# Fitting an antibody to an Lrp/AsnC ligand-binding domain

The starting design is an antibody Fv that sits against a largely helical face of an Lrp/AsnC ligand-binding domain-containing protein from Rhodobacterales. All structures and binding outcomes here are computed, and none has been measured.

Target: MSTCVFIQIRCKPGTTYRVAEEIALRELHSELYSTSGDFDLLMKVYIPGGEDVGKYINDRLLDIDGIERSLTTMTYKVF

Starting design: VH: DVQLQESGPSLVKPSQTLSLTCSVTGDSVSIRGWSWIRKFPGNRLEYMGYVASTGNIRYNPSLKSRISITRDTSKNQYYLDLNSVTTEDTATYYCANFDGKYWGQGTLVTVSA VL: DIVLTQSPATLSVTPGNSVSLSCRASQSVGYFFHWYQQKSHESPRLLIKAISERVSGIPSRFSGSGSGTDFTLSINSVETEDFGMYFCQQRSILSNTFGGGTKLEIK

Co-folded model of the target and the binder:
């Protein structure tokens, strides 16, 4: 059983499209959008059951050049 | 710190399957993307395909009917199978990480009767 | 698929002189465009990633530039250790291809 999380990503100036393409090349996301506001990208990810969510994301996302910070939102119920 | 090493036969007969293993140390096969690339006599490089951290696979379209890339996360290895080989598949085969920074030493595979 | 055409196929240069190696794409490519060096009996070595970003440990005499379809690797004051093959590569979601290579040799 997988867990759905949403990740907001803040990118260094000028790097948003590079970061987005890197995410796409790594096939990390279910959905990926550019956004306005304090963050530059919104990413939907399905995490395999039994995984530590923080570790899973840190291991696979945070070594991408251009990411300044991220905010992970856990989900509980789909309506 | 990251090291890759190819292993497998150096001689394969035409029509057989070429099977290679890449052993990875210093990084995890399940966390990063990993590629196979080959160099023909005459110095032409061909990207063969890769396995993403999710396990999703992308193949070079010219090889799609013959190629298989798989991984074994418990052994920290990933594999290349190339079916129905001909002498034109004679090349040096490399495994490499996704972004091309780390390469194995390469293994020459000759396809000959 | 995206074809990368490298020119010239062979470039003869006297050490100390500067050279530029060309790579032209059949259609526009993004910034995942890389340059590799390969010397005899060695694996390819990544020199420049993302068009112009020199990889750690690569001498400053190497630089990359370009956009769209036209890309250049420049080597200022070529040294004897620089002789060998040079390859360009582009990577996109649908395509991953190398150029045919340029051999840099002593004049």
């Amino acid at each position: 059983m997988s867990t759905c999380v949403f990740i907001q990503i803040r990118c260094k100036p000028g790097t948003t499209y590079r970061v987005a393409e890197e995410i796409a090349l790594r096939e990390l996301h279910s959905e990926l959008y550019s956004t306005s506001g304090d963050f530059d990208l919104l990413m939907k990810v399905y995490i395999p059951g039994g995984e530590d969510v923080g570790k899973y994301i840190n291991d696979r996302l945070l070594d991408i050049d251009g990411i300044e910070r991220s905010l992970t939102t856990m989900t509980y119920k789909v309506f | 710190d990251v090291q890759l090493q190819e292993s497998g036969p150096s001689l394969v007969k035409p029509s057989q399957t070429l099977s290679l293993t890449c052993s990875v140390t210093g990084d995890s096969v399940s966390i990063r993307g990993w590629s196979w690339i080959r160099k023909f006599p005459g110095n032409r490089l061909e990207y063969m395909g890769y396995v993403a951290s999710t396990g999703n696979i992308r193949y070079n379209p010219s090889l799609k009917s013959r190629i298989s890339i798989t991984r074994d996360t418990s052994k920290n290895q990933y594999y290349l199978d190339l079916n129905s080989v001909t002498t034109e598949d004679t090349a040096t085969y490399y495994c490499a990480n996704f972004d091309g920074k780390y390469w194995g030493q390469g293994t020459l595979v000759t396809v000959s009767a | 698929d995206i074809v990368l055409t490298q020119s010239p196929a062979t470039l003869s240069v006297t050490p100390g002189n500067s050279v530029s190696l060309s790579c032209r794409a059949s259609q526009s490519v993004g910034y995942f465009f890389h340059w590799y060096q390969q010397k005899s009996h060695e694996s390819p070595r990544l020199l420049i990633k993302a068009i112009s970003e020199r990889v750690s440990g690569i001498p400053s005499r190497f630089s990359g530039s370009g956009s769209g379809t036209d890309f250049t690797l420049s080597i200022n004051s070529v040294e004897t250790e620089d002789f060998g093959m040079y390859f360009c590569q582009q990577r996109s979601i649908l395509s991953n291809t190398f150029g045919g290579g340029t051999k840099l040799e002593i004049k």

Numbering runs sequentially along each chain. The light chain lies along the target helix bearing Arg18, Glu21, Glu22 and Leu25. The heavy chain covers the end of that helix and the following loop, including Arg26 and Glu27, while its CDR-H1 reaches target Asp59, Arg60 and Asp63.

## CDR-H1 and the light-chain loops

The first mutant combines heavy-chain I31D with light-chain R91Y. Ile31 rests against target Asp59 and Arg60, whereas Arg91 only grazes Glu21 and Leu25. The result is a large predicted loss, and the complex cannot be modelled reliably. An aspartate may be repelled by Asp59, but either replacement could be responsible.

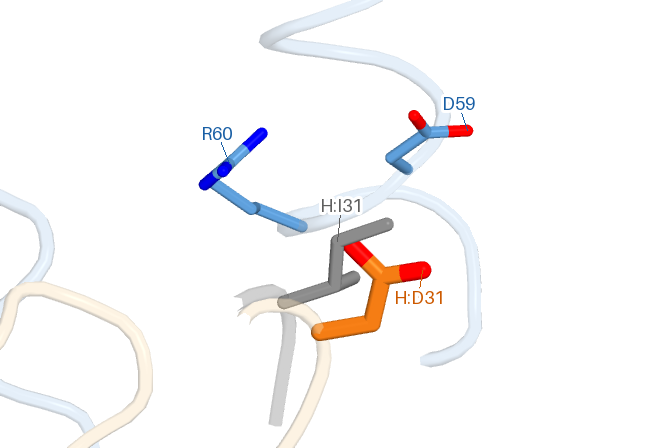
Heavy-chain I31D, laid onto the earlier pose beside Asp59 and Arg60, with the old side chain gray, the new one orange and target residues blue. These views use one predicted model apiece and draw its polar contacts as dashes; the text counts only contacts that most of the models share.

Light-chain F32N replaces a ring lying across target Glu21, Glu22 and Leu25. Predicted affinity is essentially unchanged, and the starting design remains the running best. Asn32 keeps the Leu25 contact, and both it and light-chain Tyr31 form backbone hydrogen bonds to Glu21. These may offset the lost packing.

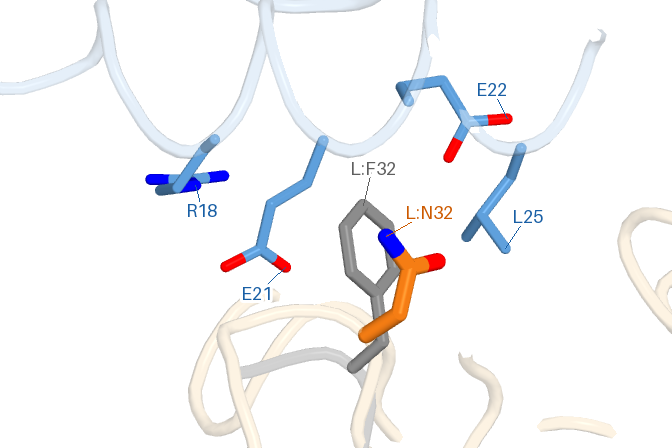
Light-chain F32N with target Arg18, Glu21, Glu22 and Leu25.

Next come light-chain Y31Q and S92R. Tyr31 leans on target Arg18, and Ser92 brushes Glu21 and Leu25. The calculation strongly disfavors the pair and yields no trustworthy placement. Losing the ring could matter, as could crowding from the long arginine.

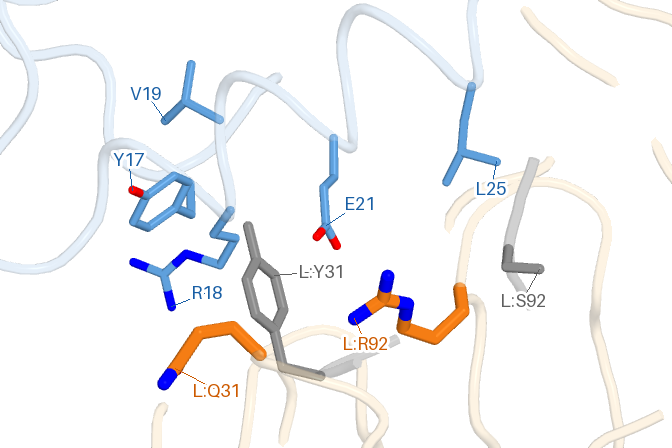
Light-chain Y31Q and S92R near target Tyr17, Arg18, Glu21 and Leu25.

## CDR-H2 and its partners across the interface

Heavy-chain S53V is paired with light-chain A50I. Both original residues make only glancing contact, Ser53 with target Arg26, Leu28 and Arg60, and Ala50 with Arg18. This mutant is a far poorer predicted binder, with an uncertain binding mode. Branching close to the backbone may be hard to accommodate at one site or both.

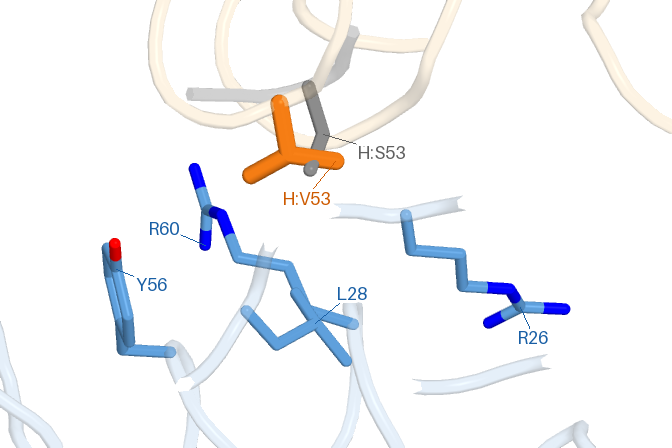
Heavy-chain S53V near target Arg26, Leu28, Tyr56 and Arg60.

Heavy-chain S53F changes the same loosely engaged serine, this time alone. Predicted affinity increases, and the mutant becomes the running best. Phe53 packs against target Arg26 and Arg60 and adds a backbone hydrogen bond to Arg60. Heavy-chain Thr54 now meets Leu28, and light-chain Tyr31 hydrogen-bonds to Glu21. Arginines offer flat charged groups and long aliphatic stems, so an aromatic ring plausibly fills space that serine left open.

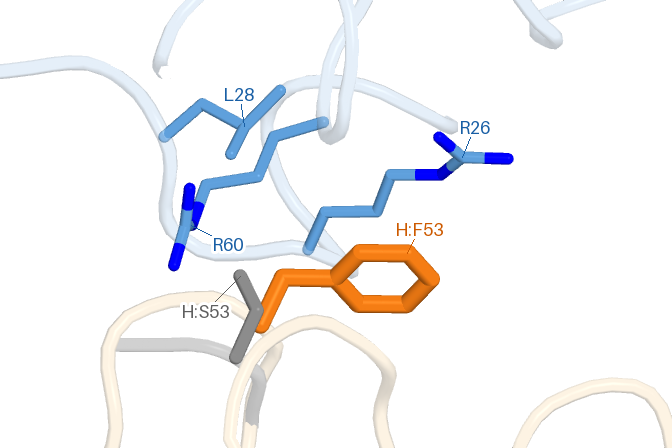
Heavy-chain S53F with target Arg26, Leu28 and Arg60.

On that background, heavy-chain T54S trims the residue touching target Leu28, while light-chain F32L replaces the ring over Glu21, Glu22 and Leu25. The predicted gain is large, and both are carried into the running best. Ser54 hydrogen-bonds to the backbone of Arg26 and Glu27 and nestles against Glu27 and Leu28. Leu32 retains the ring's partners and adds a backbone hydrogen bond to Glu21. Heavy-chain Asn56 settles against Glu27 and light-chain Ala50 against Arg18, although heavy-chain Ser30 and Tyr50 lose their hydrogen bonds to Arg60 and Glu27. Smaller side chains may let the loops seat more closely, but the separate contributions are unknown.

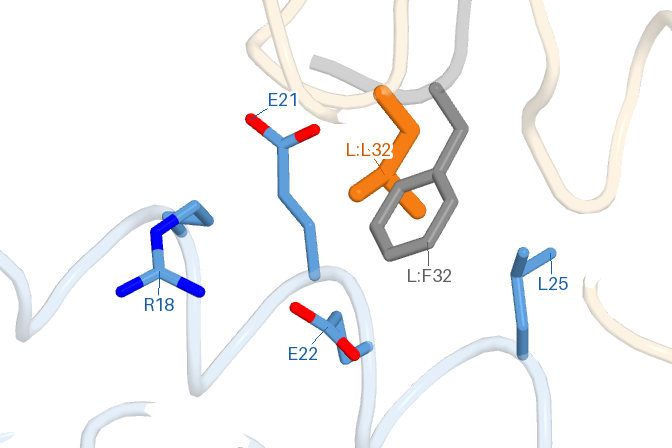
Light-chain F32L with target Arg18, Glu21, Glu22 and Leu25.

## The Leu25 patch and the heavy-chain contacts

Heavy-chain F98W enlarges the CDR-H3 ring that covers target Leu25. The predicted effect is neutral, so Phe98 stays. Trp98 covers the same leucine, while light-chain Ile93 loses touch with it. The extra bulk seems to find no new partner.

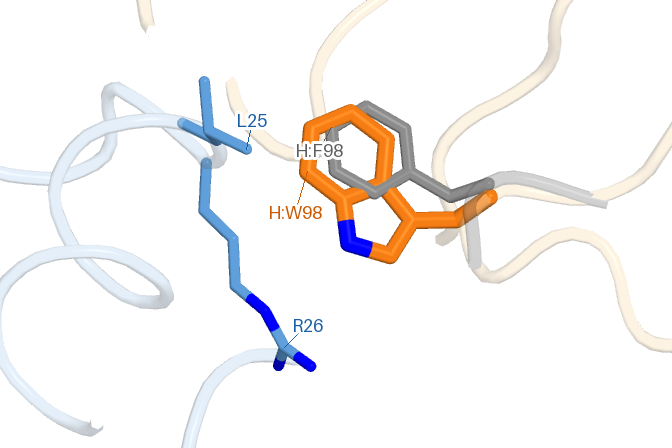
Heavy-chain F98W beside target Leu25 and Arg26.

Heavy-chain R32L comes with light-chain S92T. Arg32 hydrogen-bonds to the backbone of target Asp59 and forms a salt bridge with Asp63, while Ser92 skims Leu25. Predicted affinity decreases sharply. Leu32 of the heavy chain scarcely reaches Asp59, Thr92 remains marginal, and heavy-chain Asn56 no longer packs against Glu27. Removing a positive hydrogen-bond donor from an acidic patch is the likelier cause, though the threonine may contribute.

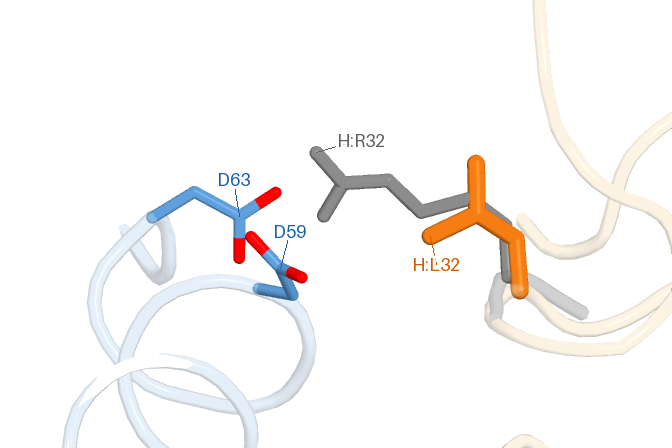
Heavy-chain R32L near target Asp59 and Asp63.

Heavy-chain F53W and R58Y alter the ring against target Arg26 and Arg60 and the arginine that pairs with Glu27. The predicted effect is negative. Trp53 keeps both arginine contacts and reaches Leu28, but heavy-chain Ser54 loses that leucine, and Tyr58 finds no lasting partner. The missing salt bridge may explain the loss, or the larger ring may disturb its neighbor.

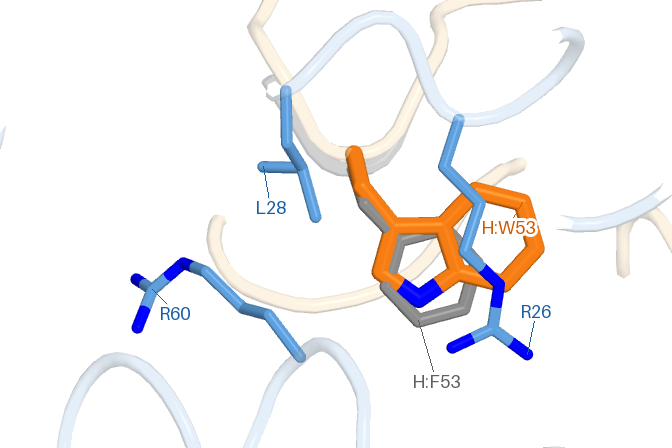
Heavy-chain F53W with target Arg26, Leu28 and Arg60.

Heavy-chain I31P and F98S replace the residues resting on target Asp59 and Arg60 and on Leu25, respectively. The pair is heavily disfavored by the calculation. Pro31 makes only faint contact, and Ser98 none that persists. Heavy-chain Arg32 also loses its hydrogen bond to Asp59, and Asn56 its packing on Glu27. Serine is probably too small and polar to cover Leu25, and proline may distort CDR-H1.

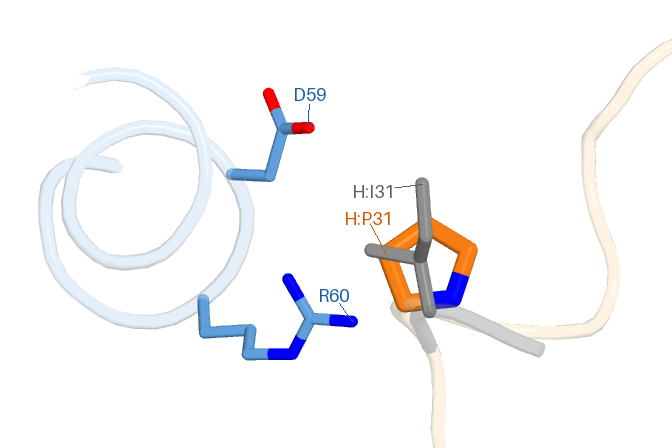
Heavy-chain I31P near target Asp59 and Arg60.

## CDR-L1 along the helix

Light-chain L32F restores the original ring where leucine meets target Glu21, Glu22 and Leu25, and S92T again changes the serine at the edge of Leu25. This is a poorer predicted binder. Phe32 touches the same residues but lacks the backbone hydrogen bond to Glu21, and Thr92 adds no firm contact. Heavy-chain Ser30 and Tyr50 regain their hydrogen bonds, while Ser54 loses its packing on Leu28 and Asn56 on Glu27. This suggests that leucine helps the whole Fv settle, although the threonine's share is unresolved.

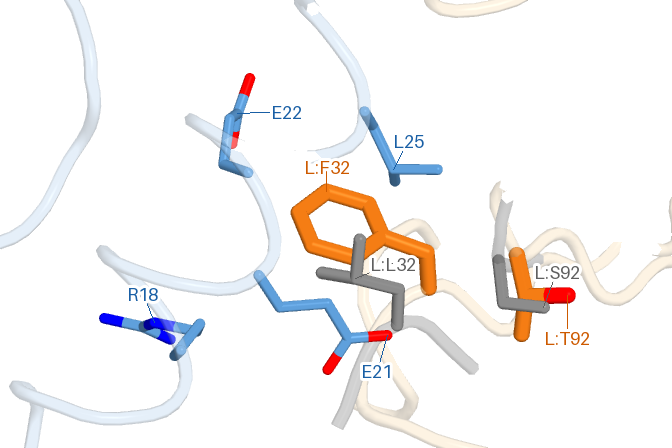
Light-chain L32F and S92T with target Arg18, Glu21, Glu22 and Leu25.

Heavy-chain N56G is combined with light-chain Y31K. Asn56 lies against target Glu27 and hydrogen-bonds to it. Tyr31 spans Tyr17, Arg18 and Glu21, with a backbone hydrogen bond to Glu21. A large predicted loss follows, with no dependable model of the complex. Glycine removes a polar side chain, and lysine trades a broad ring for a positive charge near Arg18, so either could be costly.

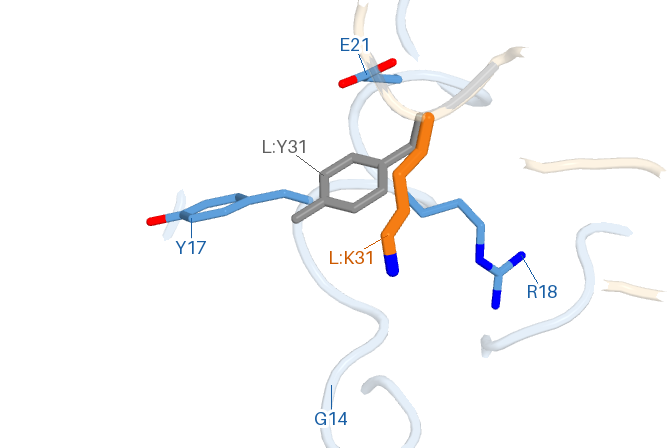
Light-chain Y31K, laid onto the earlier pose, near target Tyr17, Arg18 and Glu21.

Another mutant puts phenylalanine at position 31 of both chains. Heavy-chain I31F changes the contact with target Asp59 and Arg60, and light-chain Y31F removes the hydroxyl from the ring over Tyr17, Arg18 and Glu21. Predicted affinity decreases. Both residues keep their partners, so the contacts do not explain the result.

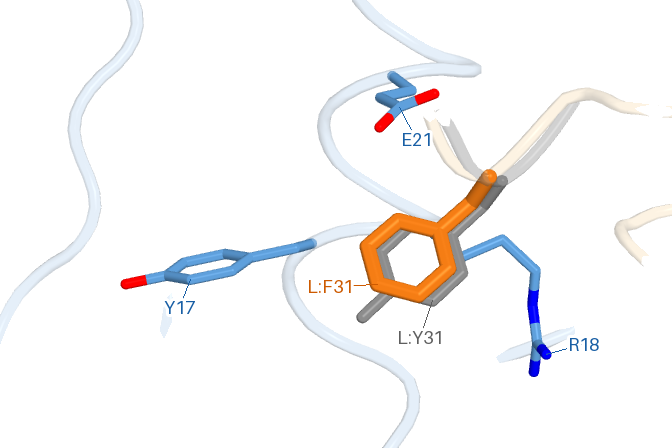
Light-chain Y31F with target Tyr17, Arg18 and Glu21.

## CDR-L2 and CDR-H2 at the rim

Light-chain E53S removes a glutamate that forms a salt bridge with target Arg18 but also lies near Asp65. The calculation shows no clear preference, and the running best is unchanged. Ser53 makes no sustained contact with the target. The lost attraction and the relieved repulsion may roughly cancel.

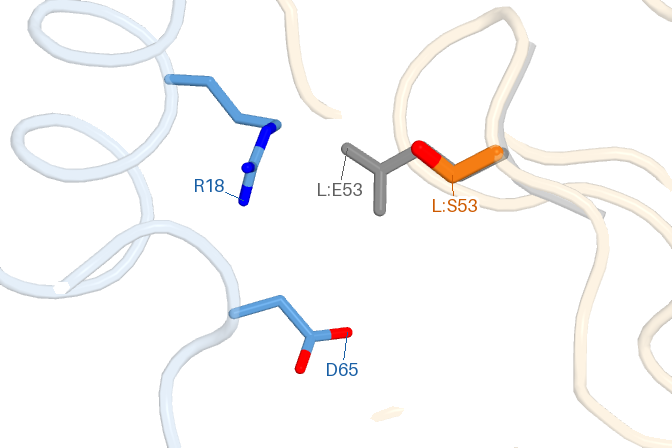
Light-chain E53S near target Arg18 and Asp65.

Light-chain E53S is then joined by heavy-chain Y50N, whose tyrosine now only grazes target Leu25 and Glu27. This mutant is a better predicted binder and becomes the running best with both replacements. Neither new residue holds a steady contact. Light-chain Lys49 loses its salt bridge with Asp65, and Ile93 leaves Ala24 and Leu25. Since E53S alone is neutral, the gain probably comes from Y50N or from the combination. Removing a bulky ring might ease the fit, but the contacts give no clear reason.

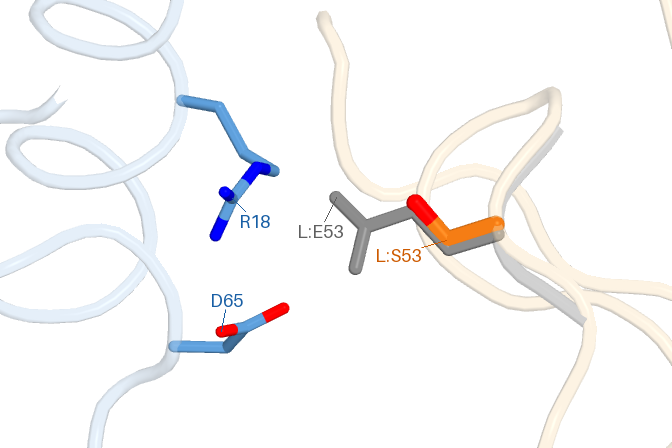
Light-chain E53S, in the double mutant, near target Arg18 and Asp65.

## What this target wants

The best design overall carries heavy-chain Y50N, S53F and T54S with light-chain F32L and E53S. It is a far better predicted binder than the starting design, and its interface is modelled with confidence.

Final design: VH: DVQLQESGPSLVKPSQTLSLTCSVTGDSVSIRGWSWIRKFPGNRLEYMGNVAFSGNIRYNPSLKSRISITRDTSKNQYYLDLNSVTTEDTATYYCANFDGKYWGQGTLVTVSA VL: DIVLTQSPATLSVTPGNSVSLSCRASQSVGYLFHWYQQKSHESPRLLIKAISSRVSGIPSRFSGSGSGTDFTLSINSVETEDFGMYFCQQRSILSNTFGGGTKLEIK

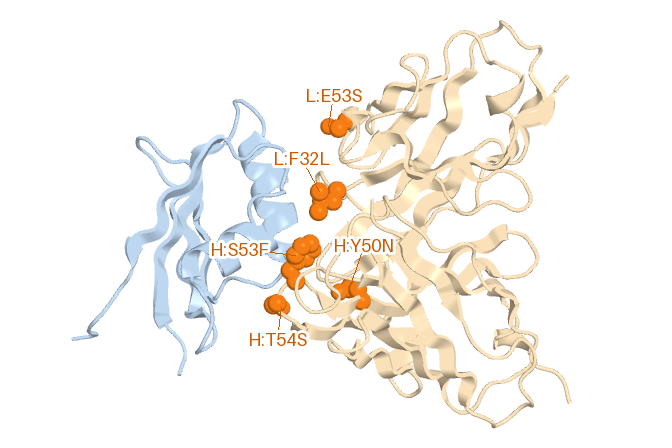
The final complex, with the target pale blue, the binder pale orange and side chains that differ from the start as orange spheres.

In CDR-H2, the predictions favor phenylalanine at heavy-chain 53 against target Arg26 and Arg60, a small serine at 54 bonding to the target backbone, and Asn56 and Arg58 engaging Glu27. Elsewhere on the heavy chain, they favor keeping Ile31 and the positively charged Arg32 by Asp59, and an aromatic residue at 98 over Leu25. On the light chain, they favor Tyr31 and a medium-sized hydrophobic Leu32 along the helix, with Ala50 against Arg18 and Arg91 against Leu25. The heavy-chain 50 ring and the light-chain 53 salt bridge appear dispensable.

The calculations disfavor mutants that strip away the heavy-chain arginines, uncover Leu25, replace light-chain Tyr31 or heavy-chain Ile31, or enlarge light-chain Ala50, Arg91 or Ser92. These warnings come from paired replacements, so each is tentative for its individual position.